# A nanobody against a polymerase beta-like protein

The surface this nanobody covers combines a helical face of aromatic and aliphatic side chains with neighbouring strands and loops that carry acidic groups. It belongs to a polymerase beta-like protein from the Microgenomates group, possibly shown here as a single domain.

Target sequence: MKSDALKIAKKFVVSIKTNGIPVTTAYLFGSYAKGNPHPGSDIDVCIVSSKLGKDFIDEYVKLSTVAGKIDDRIEPHPMSPADFAEKYNLLAHEVKTQGIPIIL

Starting nanobody: QVQLVESVGGLVQPGDSLRLSCAASGPDIEIFAMAWFRQVPGKEREFVSHIRLLDKTKYADSVEGRFTISRDSAKRTVYLQMNTLAPEDTAAYYCAALFYPGSDYNNPGSWASWGQGTLVTVSS

Co-folded model of the target and the binder:
Amino acid sequence: MKSDALKIAKKFVVSIKTNGIPVTTAYLFGSYAKGNPHPGSDIDVCIVSSKLGKDFIDEYVKLSTVAGKIDDRIEPHPMSPADFAEKYNLLAHEVKTQGIPIIL
Amino acid sequence: QVQLVESVGGLVQPGDSLRLSCAASGPDIEIFAMAWFRQVPGKEREFVSHIRLLDKTKYADSVEGRFTISRDSAKRTVYLQMNTLAPEDTAAYYCAALFYPGSDYNNPGSWASWGQGTLVTVSS
Repeated sequence: MKSDALKIAKKFVVSIKTNGIPVTTAYLFGSYAKGNPHPGSDIDVCIVSSKLGKDFIDEYVKLSTVAGKIDDRIEPHPMSPADFAEKYNLLAHEVKTQGIPIIL
Repeated sequence: QVQLVESVGGLVQPGDSLRLSCAASGPDIEIFAMAWFRQVPGKEREFVSHIRLLDKTKYADSVEGRFTISRDSAKRTVYLQMNTLAPEDTAAYYCAALFYPGSDYNNPGSWASWGQGTLVTVSS
């Protein structure tokens, strides 16, 4: 389950890069990273990129289109490097403390 | 600040149907997701269903197949069609909204705005 989710997340990150979005770092996080998913759980993937963090809704839609070609459970979380570095960003904190880095 | 107002609930018999609505008002900011939770007094709020951007939907196991969530983005309104109601569906139903994706949509703490709740009672 965790290793399958990580394989799916890796395919997603590769596809994002193929679509012209540079990836500074990426993480699998959420229930699949913690090892306690349920049947309705998303595969949460944080994508940190210098080309993201500007228009969240547009970015979410674009990343979700890529994700849907791979696995419809993927929930993308676009983030700029500045947002990821922000110490009071609750999502960034969860990703850094509980996430699994996606190594290509 | 976005405000959420649920429709009036009701008293119904087992097997009946009921439709709830929840309308968002206030600042014209994008709503990423809307949800329904329910609560029996003395217990924690329980996830029922959510709908998010691109019409992705999820349901609690206890309601899947009986309840249907939908939305009208132009009216900033979410609906919950509740069919085949049973006494265990008796609860206060709450609408919630979220403005960016979270990591655990089943958790009430992940949601940013809440309605005041509406009572649904299913009796024999």

All structures and binding effects here come from computer prediction, with nothing measured at the bench. Residues are numbered sequentially along each chain, without an antibody numbering scheme. Every mutation is in the nanobody, whose binding loops are CDR1, CDR2 and CDR3. Each mutant is made from and compared with the parent, the best design up to that point.

## CDR3 and its neighbours

Problem: What happens when T57I in CDR2 is combined with P101N in CDR3?

Solution: The mutant is predicted to bind more tightly and becomes the parent. Binder Pro101 rests against target Phe56 and Tyr60. Asn101 keeps that packing, extends it to His77, and hydrogen-bonds to Glu75, His77 and the Pro76 backbone. Elsewhere, binder Phe32 reaches target Phe56, while binder Asn106 lets go of target His38. Binder position 57 has no lasting contact before or after, so the new amide is the likelier cause, although the mutations arrive together.

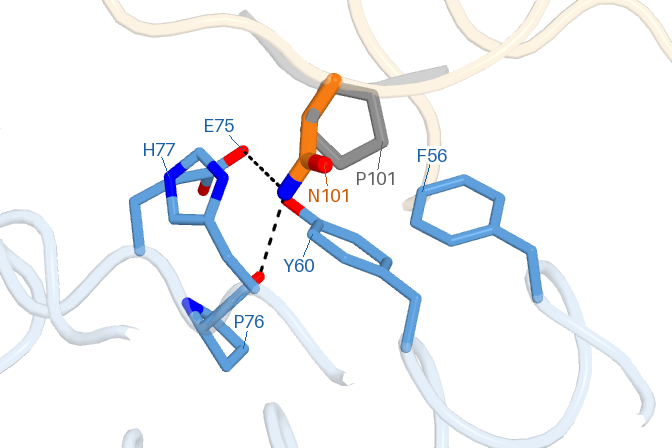
P101N beside target Phe56, Tyr60, Glu75, Pro76 and His77, with the old side chain gray, the new one orange and target residues blue. Each close-up shows one of several predicted models, with close polar atoms joined by dashes; the text counts only contacts that most of the models share.

Problem: How does Y105F, which removes a hydroxyl from CDR3, affect binding?

Solution: Predicted affinity decreases. Binder Tyr105 hydrogen-bonds to target Glu75, whereas phenylalanine only grazes Asp42 and Glu75. Binder Asn101 also loses its hold on target Tyr60, Glu75 and Pro76. The hydroxyl probably suits this acidic patch and helps position the loop.

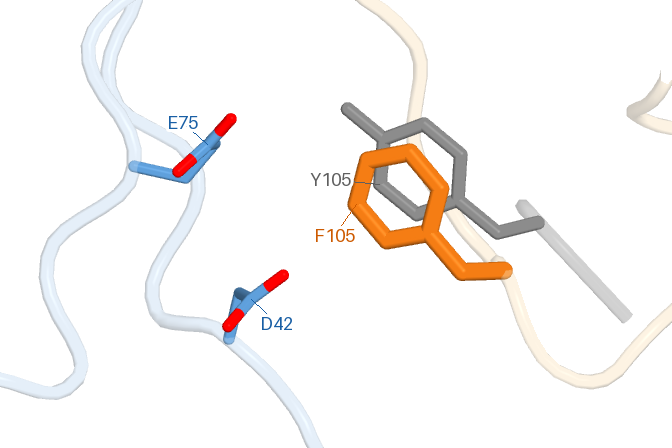
Y105F near target Asp42 and Glu75.

Problem: What follows from pairing S103M with Y105S in CDR3?

Solution: The pair is predicted to be very harmful. In the parent, binder Ser103 lies against target Phe29 and hydrogen-bonds to Glu94, while binder Tyr105 bonds to target Glu75. The mutant cannot be placed reliably, so its contacts are unknown. Methionine lacks a hydroxyl and serine lacks tyrosine's reach, and either could matter.

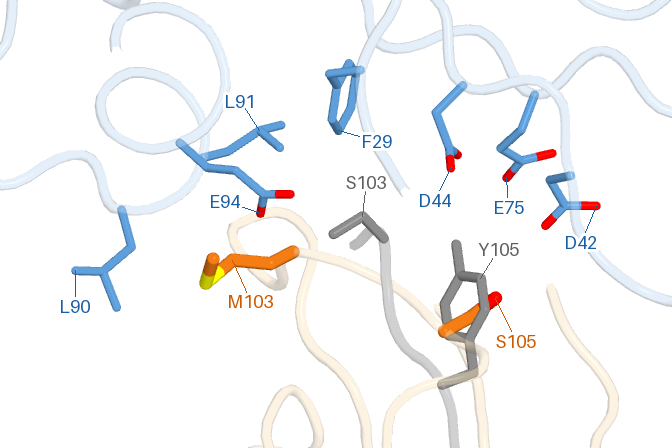
S103M and Y105S with target Phe29, Asp42, Asp44, Glu75, Leu90, Leu91 and Glu94.

Problem: What does reversing a CDR1 charge with E30R do?

Solution: It is predicted to be harmless but no help, and the parent stays. Like glutamate, binder Arg30 leans on target Ile57, and it adds a salt bridge to target Asp58. Meanwhile binder Asn101 loses its contacts with target Tyr60 and Glu75, which may offset any gain.

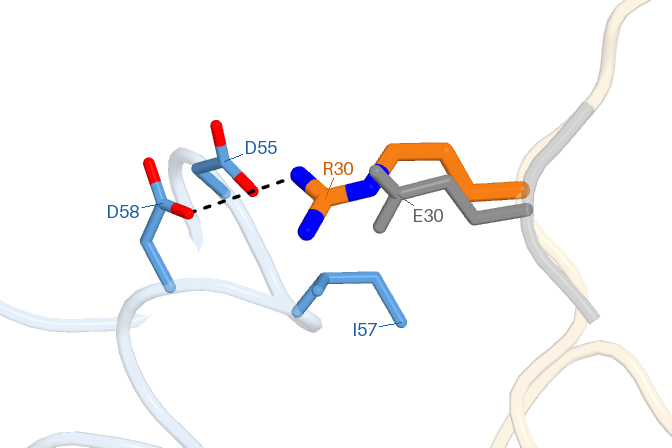
E30R beside target Asp55, Ile57 and Asp58.

Problem: How does the complex respond to Y105G in CDR3?

Solution: This mutation is predicted to destabilize it severely. Glycine has no side chain to replace the hydrogen bond from binder Tyr105 to target Glu75, and no dependable binding arrangement emerges. Since phenylalanine costs less, the ring probably contributes too, perhaps by supporting the loop's shape.

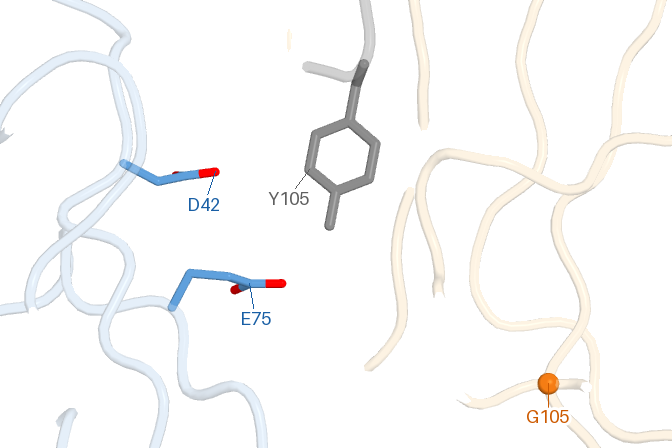
Y105G laid onto the earlier design's pose, near target Asp42 and Glu75.

## Around the helical face and the acidic patch

Problem: What is the effect of enlarging a CDR1 ring with F32W?

Solution: The mutant is predicted to bind far more weakly. Binder Phe32 touches target Phe56 and Tyr60, but tryptophan keeps only Phe56. Binder Glu30 and Leu53 leave target Ile57, and binder Lys58 loses its bond to target Gly40. Despite a new salt bridge from binder Asp104 to target Lys34, the bulkier ring seems to unseat its neighbours.

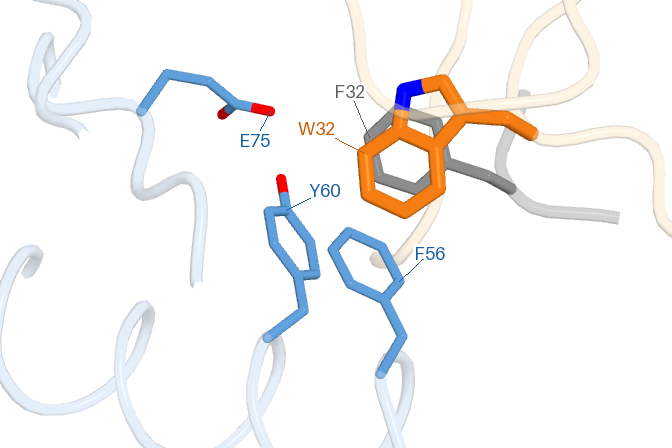
F32W beside target Phe56, Tyr60 and Glu75.

Problem: How do E30D in CDR1 and Y100R in CDR3 fare together?

Solution: They are predicted to stabilize the complex, and both pass into the new parent. Binder Asp30 meets target Ile57 just as glutamate does. Binder Arg100 preserves tyrosine's packing against target Phe56 and adds a hydrogen bond to the Pro78 backbone. Arginine's long stem and polar tip plausibly suit both roles, but neither mutation is tested alone.

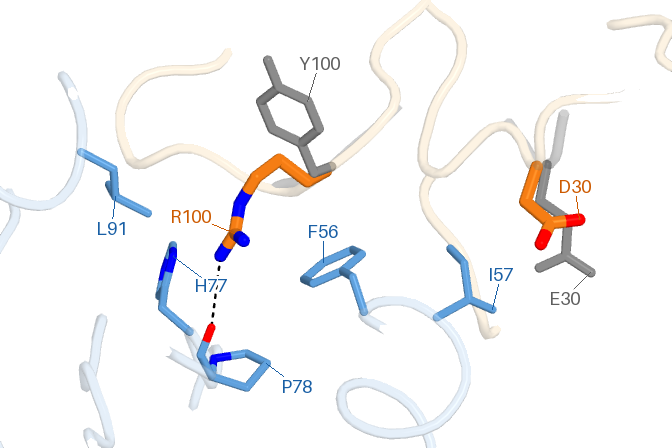
Y100R and E30D with target Phe56, Ile57, His77, Pro78 and Leu91.

Problem: What comes of introducing serines through D30S in CDR1 and R52S in CDR2?

Solution: The mutant is predicted to bind more weakly. Binder Ser30 still touches target Ile57, but Ser52 cannot replace arginine's salt bridges to target Asp42 and Glu75. Binder Lys58 picks up Asp42, while binder Tyr105 loses Glu75. Removing a positive charge from the acidic patch is the likelier explanation.

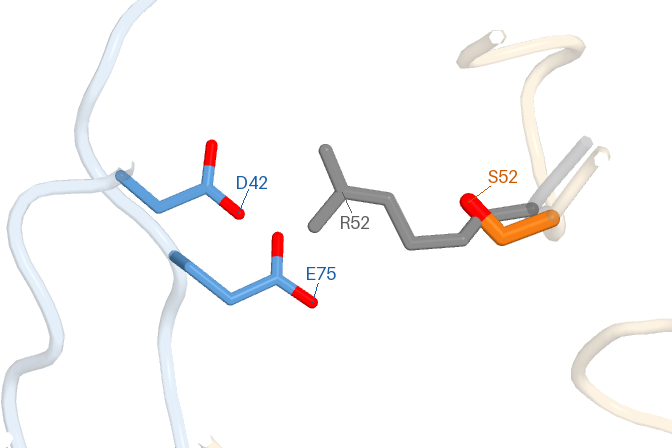
R52S near target Asp42 and Glu75.

Problem: What happens if N101P returns proline to CDR3?

Solution: The reversal is predicted to be harmful. Binder Pro101 sits against target Phe56, Tyr60, Glu75 and His77, but asparagine's hydrogen bonds to Glu75, His77 and the Pro76 backbone disappear. This single mutation supports the idea that packing alone serves this site less well than packing with an amide.

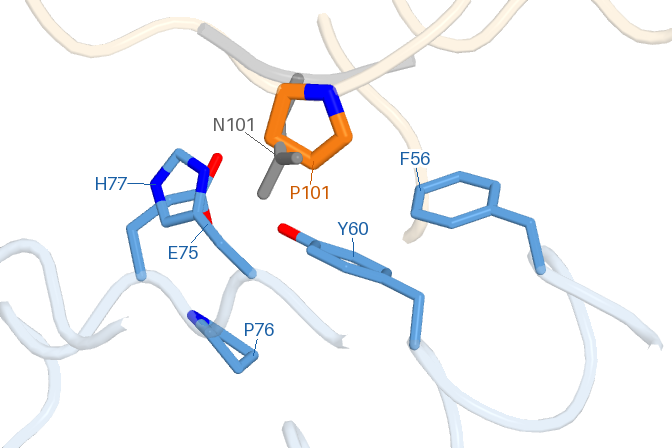
N101P among target Phe56, Tyr60, Glu75, Pro76 and His77.

Problem: What results from exchanging charges for hydrophobic groups with K56W in CDR2 and R100L in CDR3?

Solution: Predicted affinity decreases sharply. Binder Lys56 hydrogen-bonds to target Tyr60 and forms a salt bridge with Glu75, whereas tryptophan simply lies against Asp72. Binder Leu100 retains target Phe56 but cannot bond to the Pro78 backbone. Each mutation gives up polar interactions, and their shares of the loss cannot be separated.

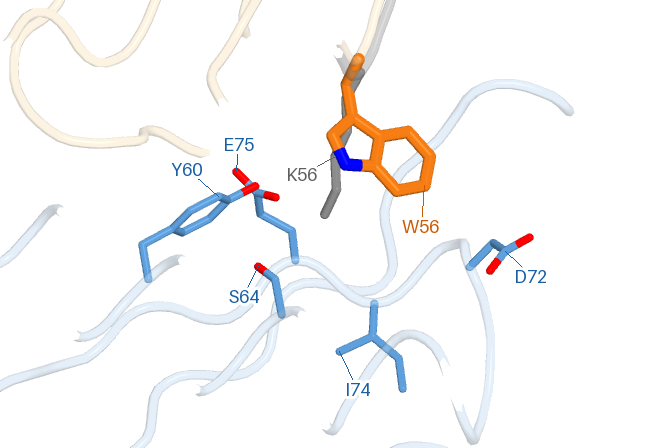
K56W with target Tyr60, Ser64, Asp72, Ile74 and Glu75.

Problem: How does CDR3 respond to R100G together with N101P?

Solution: The combination is predicted to destabilize the complex greatly. Binder Gly100 loses arginine's contacts with target Phe56 and Pro78. Binder Pro101 keeps only packing against target His77, with none of asparagine's hydrogen bonds. The loss exceeds that of N101P alone, suggesting that the side chain at binder position 100 also matters.

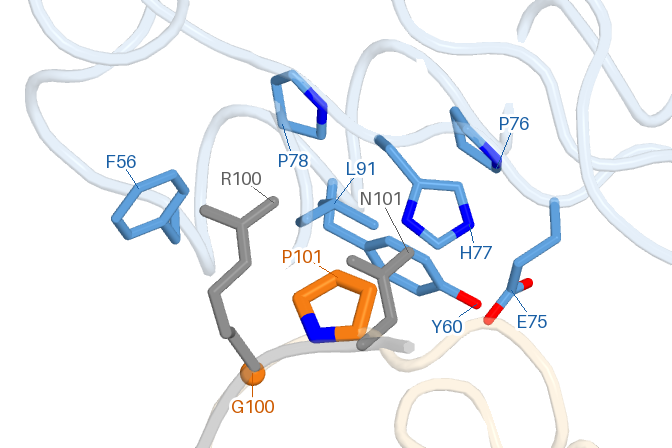
N101P and R100G with target Phe56, Tyr60, Glu75, Pro76, His77, Pro78 and Leu91.

Problem: What does an aromatic ring do in CDR1 when introduced by D30Y?

Solution: Predicted affinity is essentially unchanged, so the parent keeps aspartate. Binder Tyr30 rests on target Ile57, as aspartate, glutamate and arginine do. This contact appears to care little about charge or size.

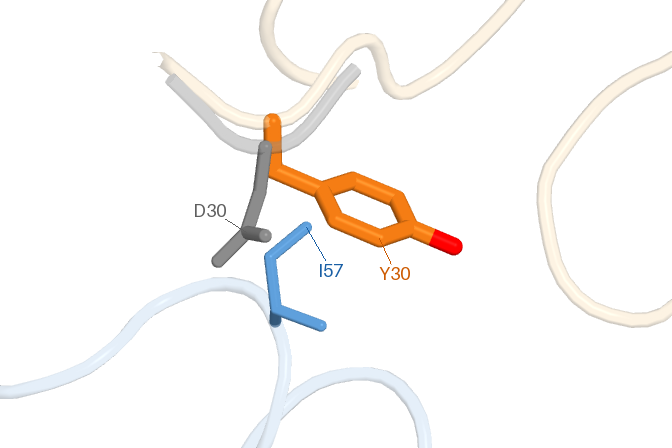
D30Y beside target Ile57.

Problem: What is the outcome of shrinking side chains with D30G in CDR1 and L54S in CDR2?

Solution: The pair is predicted to be harmful. Binder Gly30 only brushes target Ile57, and binder Ser54 trades leucine's packing on target Val61 for packing and a hydrogen bond with Tyr60. Binder Lys56 exchanges target Tyr60 for a salt bridge to Asp42, binder Ser103 leaves target Phe29, and binder Tyr105 loses target Glu75. Thinner coverage of the helix, from either mutation, may explain the result.

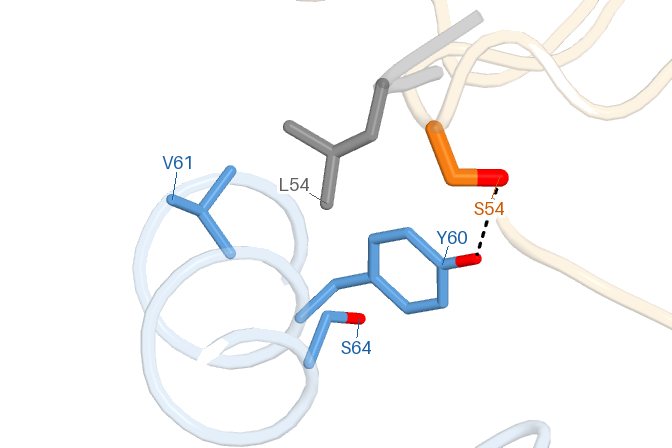
L54S near target Tyr60, Val61 and Ser64.

Problem: How does binding respond to F32I in CDR1 combined with G102E in CDR3?

Solution: Weaker binding is predicted. Binder Ile32 keeps target Phe56 but swaps Tyr60 for Ile57. Binder Glu102, like glycine, hardly meets target Asp44 and His77. Binder Leu53 loses target Ile57, and binder Arg100 loses target Phe56 and Pro78. The missing ring, a negative charge near Asp44, or both could be responsible.

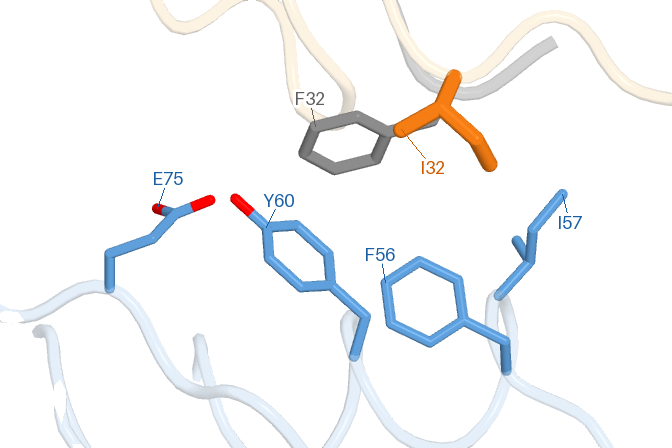
F32I among target Phe56, Ile57, Tyr60 and Glu75.

## Loop and strand contacts of CDR2 and CDR3

Problem: What happens when K58Q neutralizes a charge in CDR2?

Solution: The mutation is predicted to be harmless, with no clear gain, and is not kept. Binder Gln58 loses lysine's packing against target Gly40 but preserves the hydrogen bond to its backbone. A neutral polar group seems sufficient here.

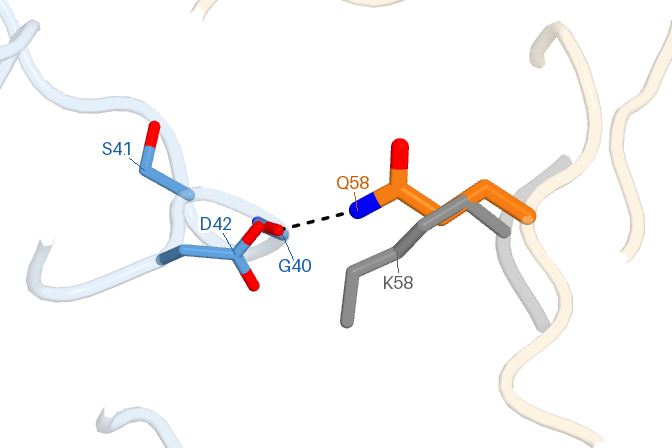
K58Q beside target Gly40, Ser41 and Asp42.

Problem: What do L53Y in CDR2 and N101G in CDR3 do as a pair?

Solution: The mutant is predicted to bind much more weakly. Binder Tyr53 covers target Ile57, Tyr60 and Val61 as leucine does, and binder Phe32 gains target Ile57. Binder Gly101, however, forfeits asparagine's hydrogen bonds and merely skims target Phe56, His77 and Leu91. That points toward N101G, though a cost from the tyrosine cannot be excluded.

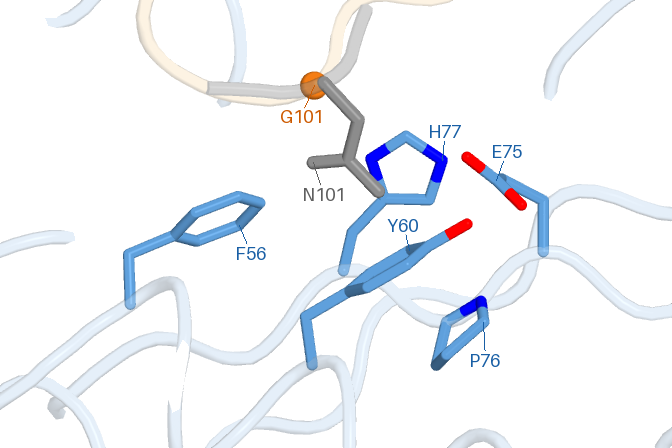
N101G with target Phe56, Tyr60, Glu75, Pro76 and His77.

Problem: How does G102T, which adds a small side chain to CDR3, perform?

Solution: Predicted affinity increases, and this mutant becomes the parent. Binder position 102 has only glancing contact with target Asp44 and His77 before and after, while binder Phe32 gains packing against target Ile57. The local contacts do not explain the improvement. Threonine may restrain a loop that glycine leaves flexible.

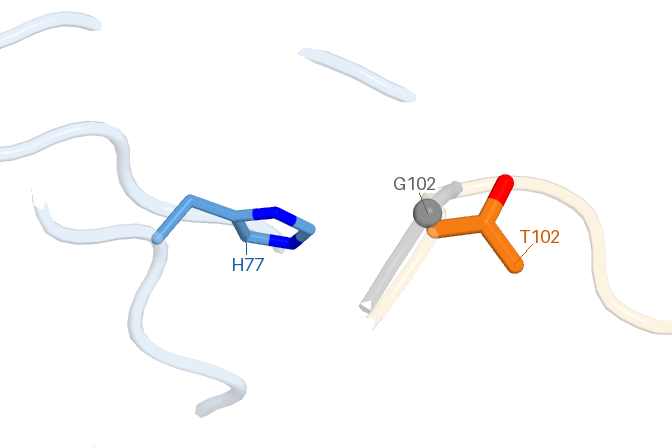
G102T near target His77.

Problem: What does R100G in CDR3 do on its own?

Solution: It is predicted to be highly harmful. In this parent, binder Arg100 lies against target Phe56 without the earlier Pro78 bond. Glycine scarcely reaches Phe56, and binder Asn101 loses its hydrogen bond to target His77. Arginine probably both covers the ring and steadies its neighbour.

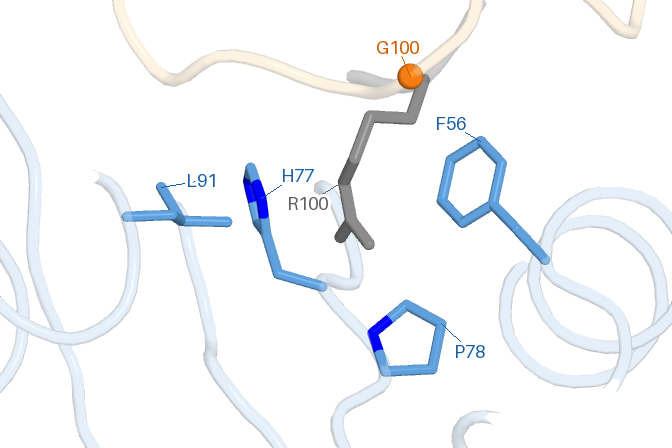
R100G with target Phe56, His77, Pro78 and Leu91.

## The whole interface

The best design carries E30D, T57I, Y100R, P101N and G102T. It is predicted to bind far more tightly than the starting nanobody, and its interface is modelled with confidence.

Final nanobody: QVQLVESVGGLVQPGDSLRLSCAASGPDIDIFAMAWFRQVPGKEREFVSHIRLLDKIKYADSVEGRFTISRDSAKRTVYLQMNTLAPEDTAAYYCAALFRNTSDYNNPGSWASWGQGTLVTVSS

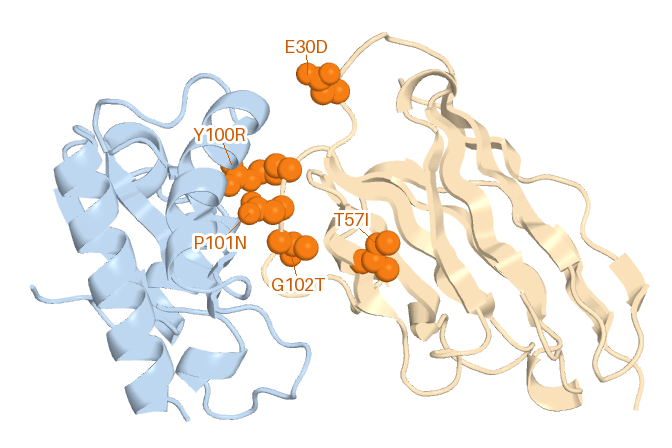
The final complex, with the target pale blue, the binder pale orange and side chains that differ from the start as orange spheres.

On the helical face, the predictions favor covering target Phe56, Ile57 and Tyr60 with binder Phe32, Leu53, Leu54 and Arg100. Binder Asn101 links that face to the strand, packing against target Phe56 while hydrogen-bonding to Glu75, His77 and the Pro76 backbone. Beside it, threonine is preferred to glycine at binder position 102.

Around target Asp42 and Glu75, the favored partners are positive charges and hydrogen-bond donors: binder Arg52, Lys56 and Tyr105. Binder Ser103 supplies a small hydroxyl-bearing side chain for target Glu94. The evidence for binder positions 52, 53, 54, 56 and 103 is less certain because they change only in paired mutations. Binder position 30 accepts varied side chains, and position 58 accepts lysine or glutamine.

The predictions argue against tryptophan at binder position 32, glycine at 100, proline and probably glycine at 101, and loss of the hydroxyl or ring at 105. Overall, they favor close packing on the helix without excess bulk, with polar groups that reach the neighbouring acids and backbone.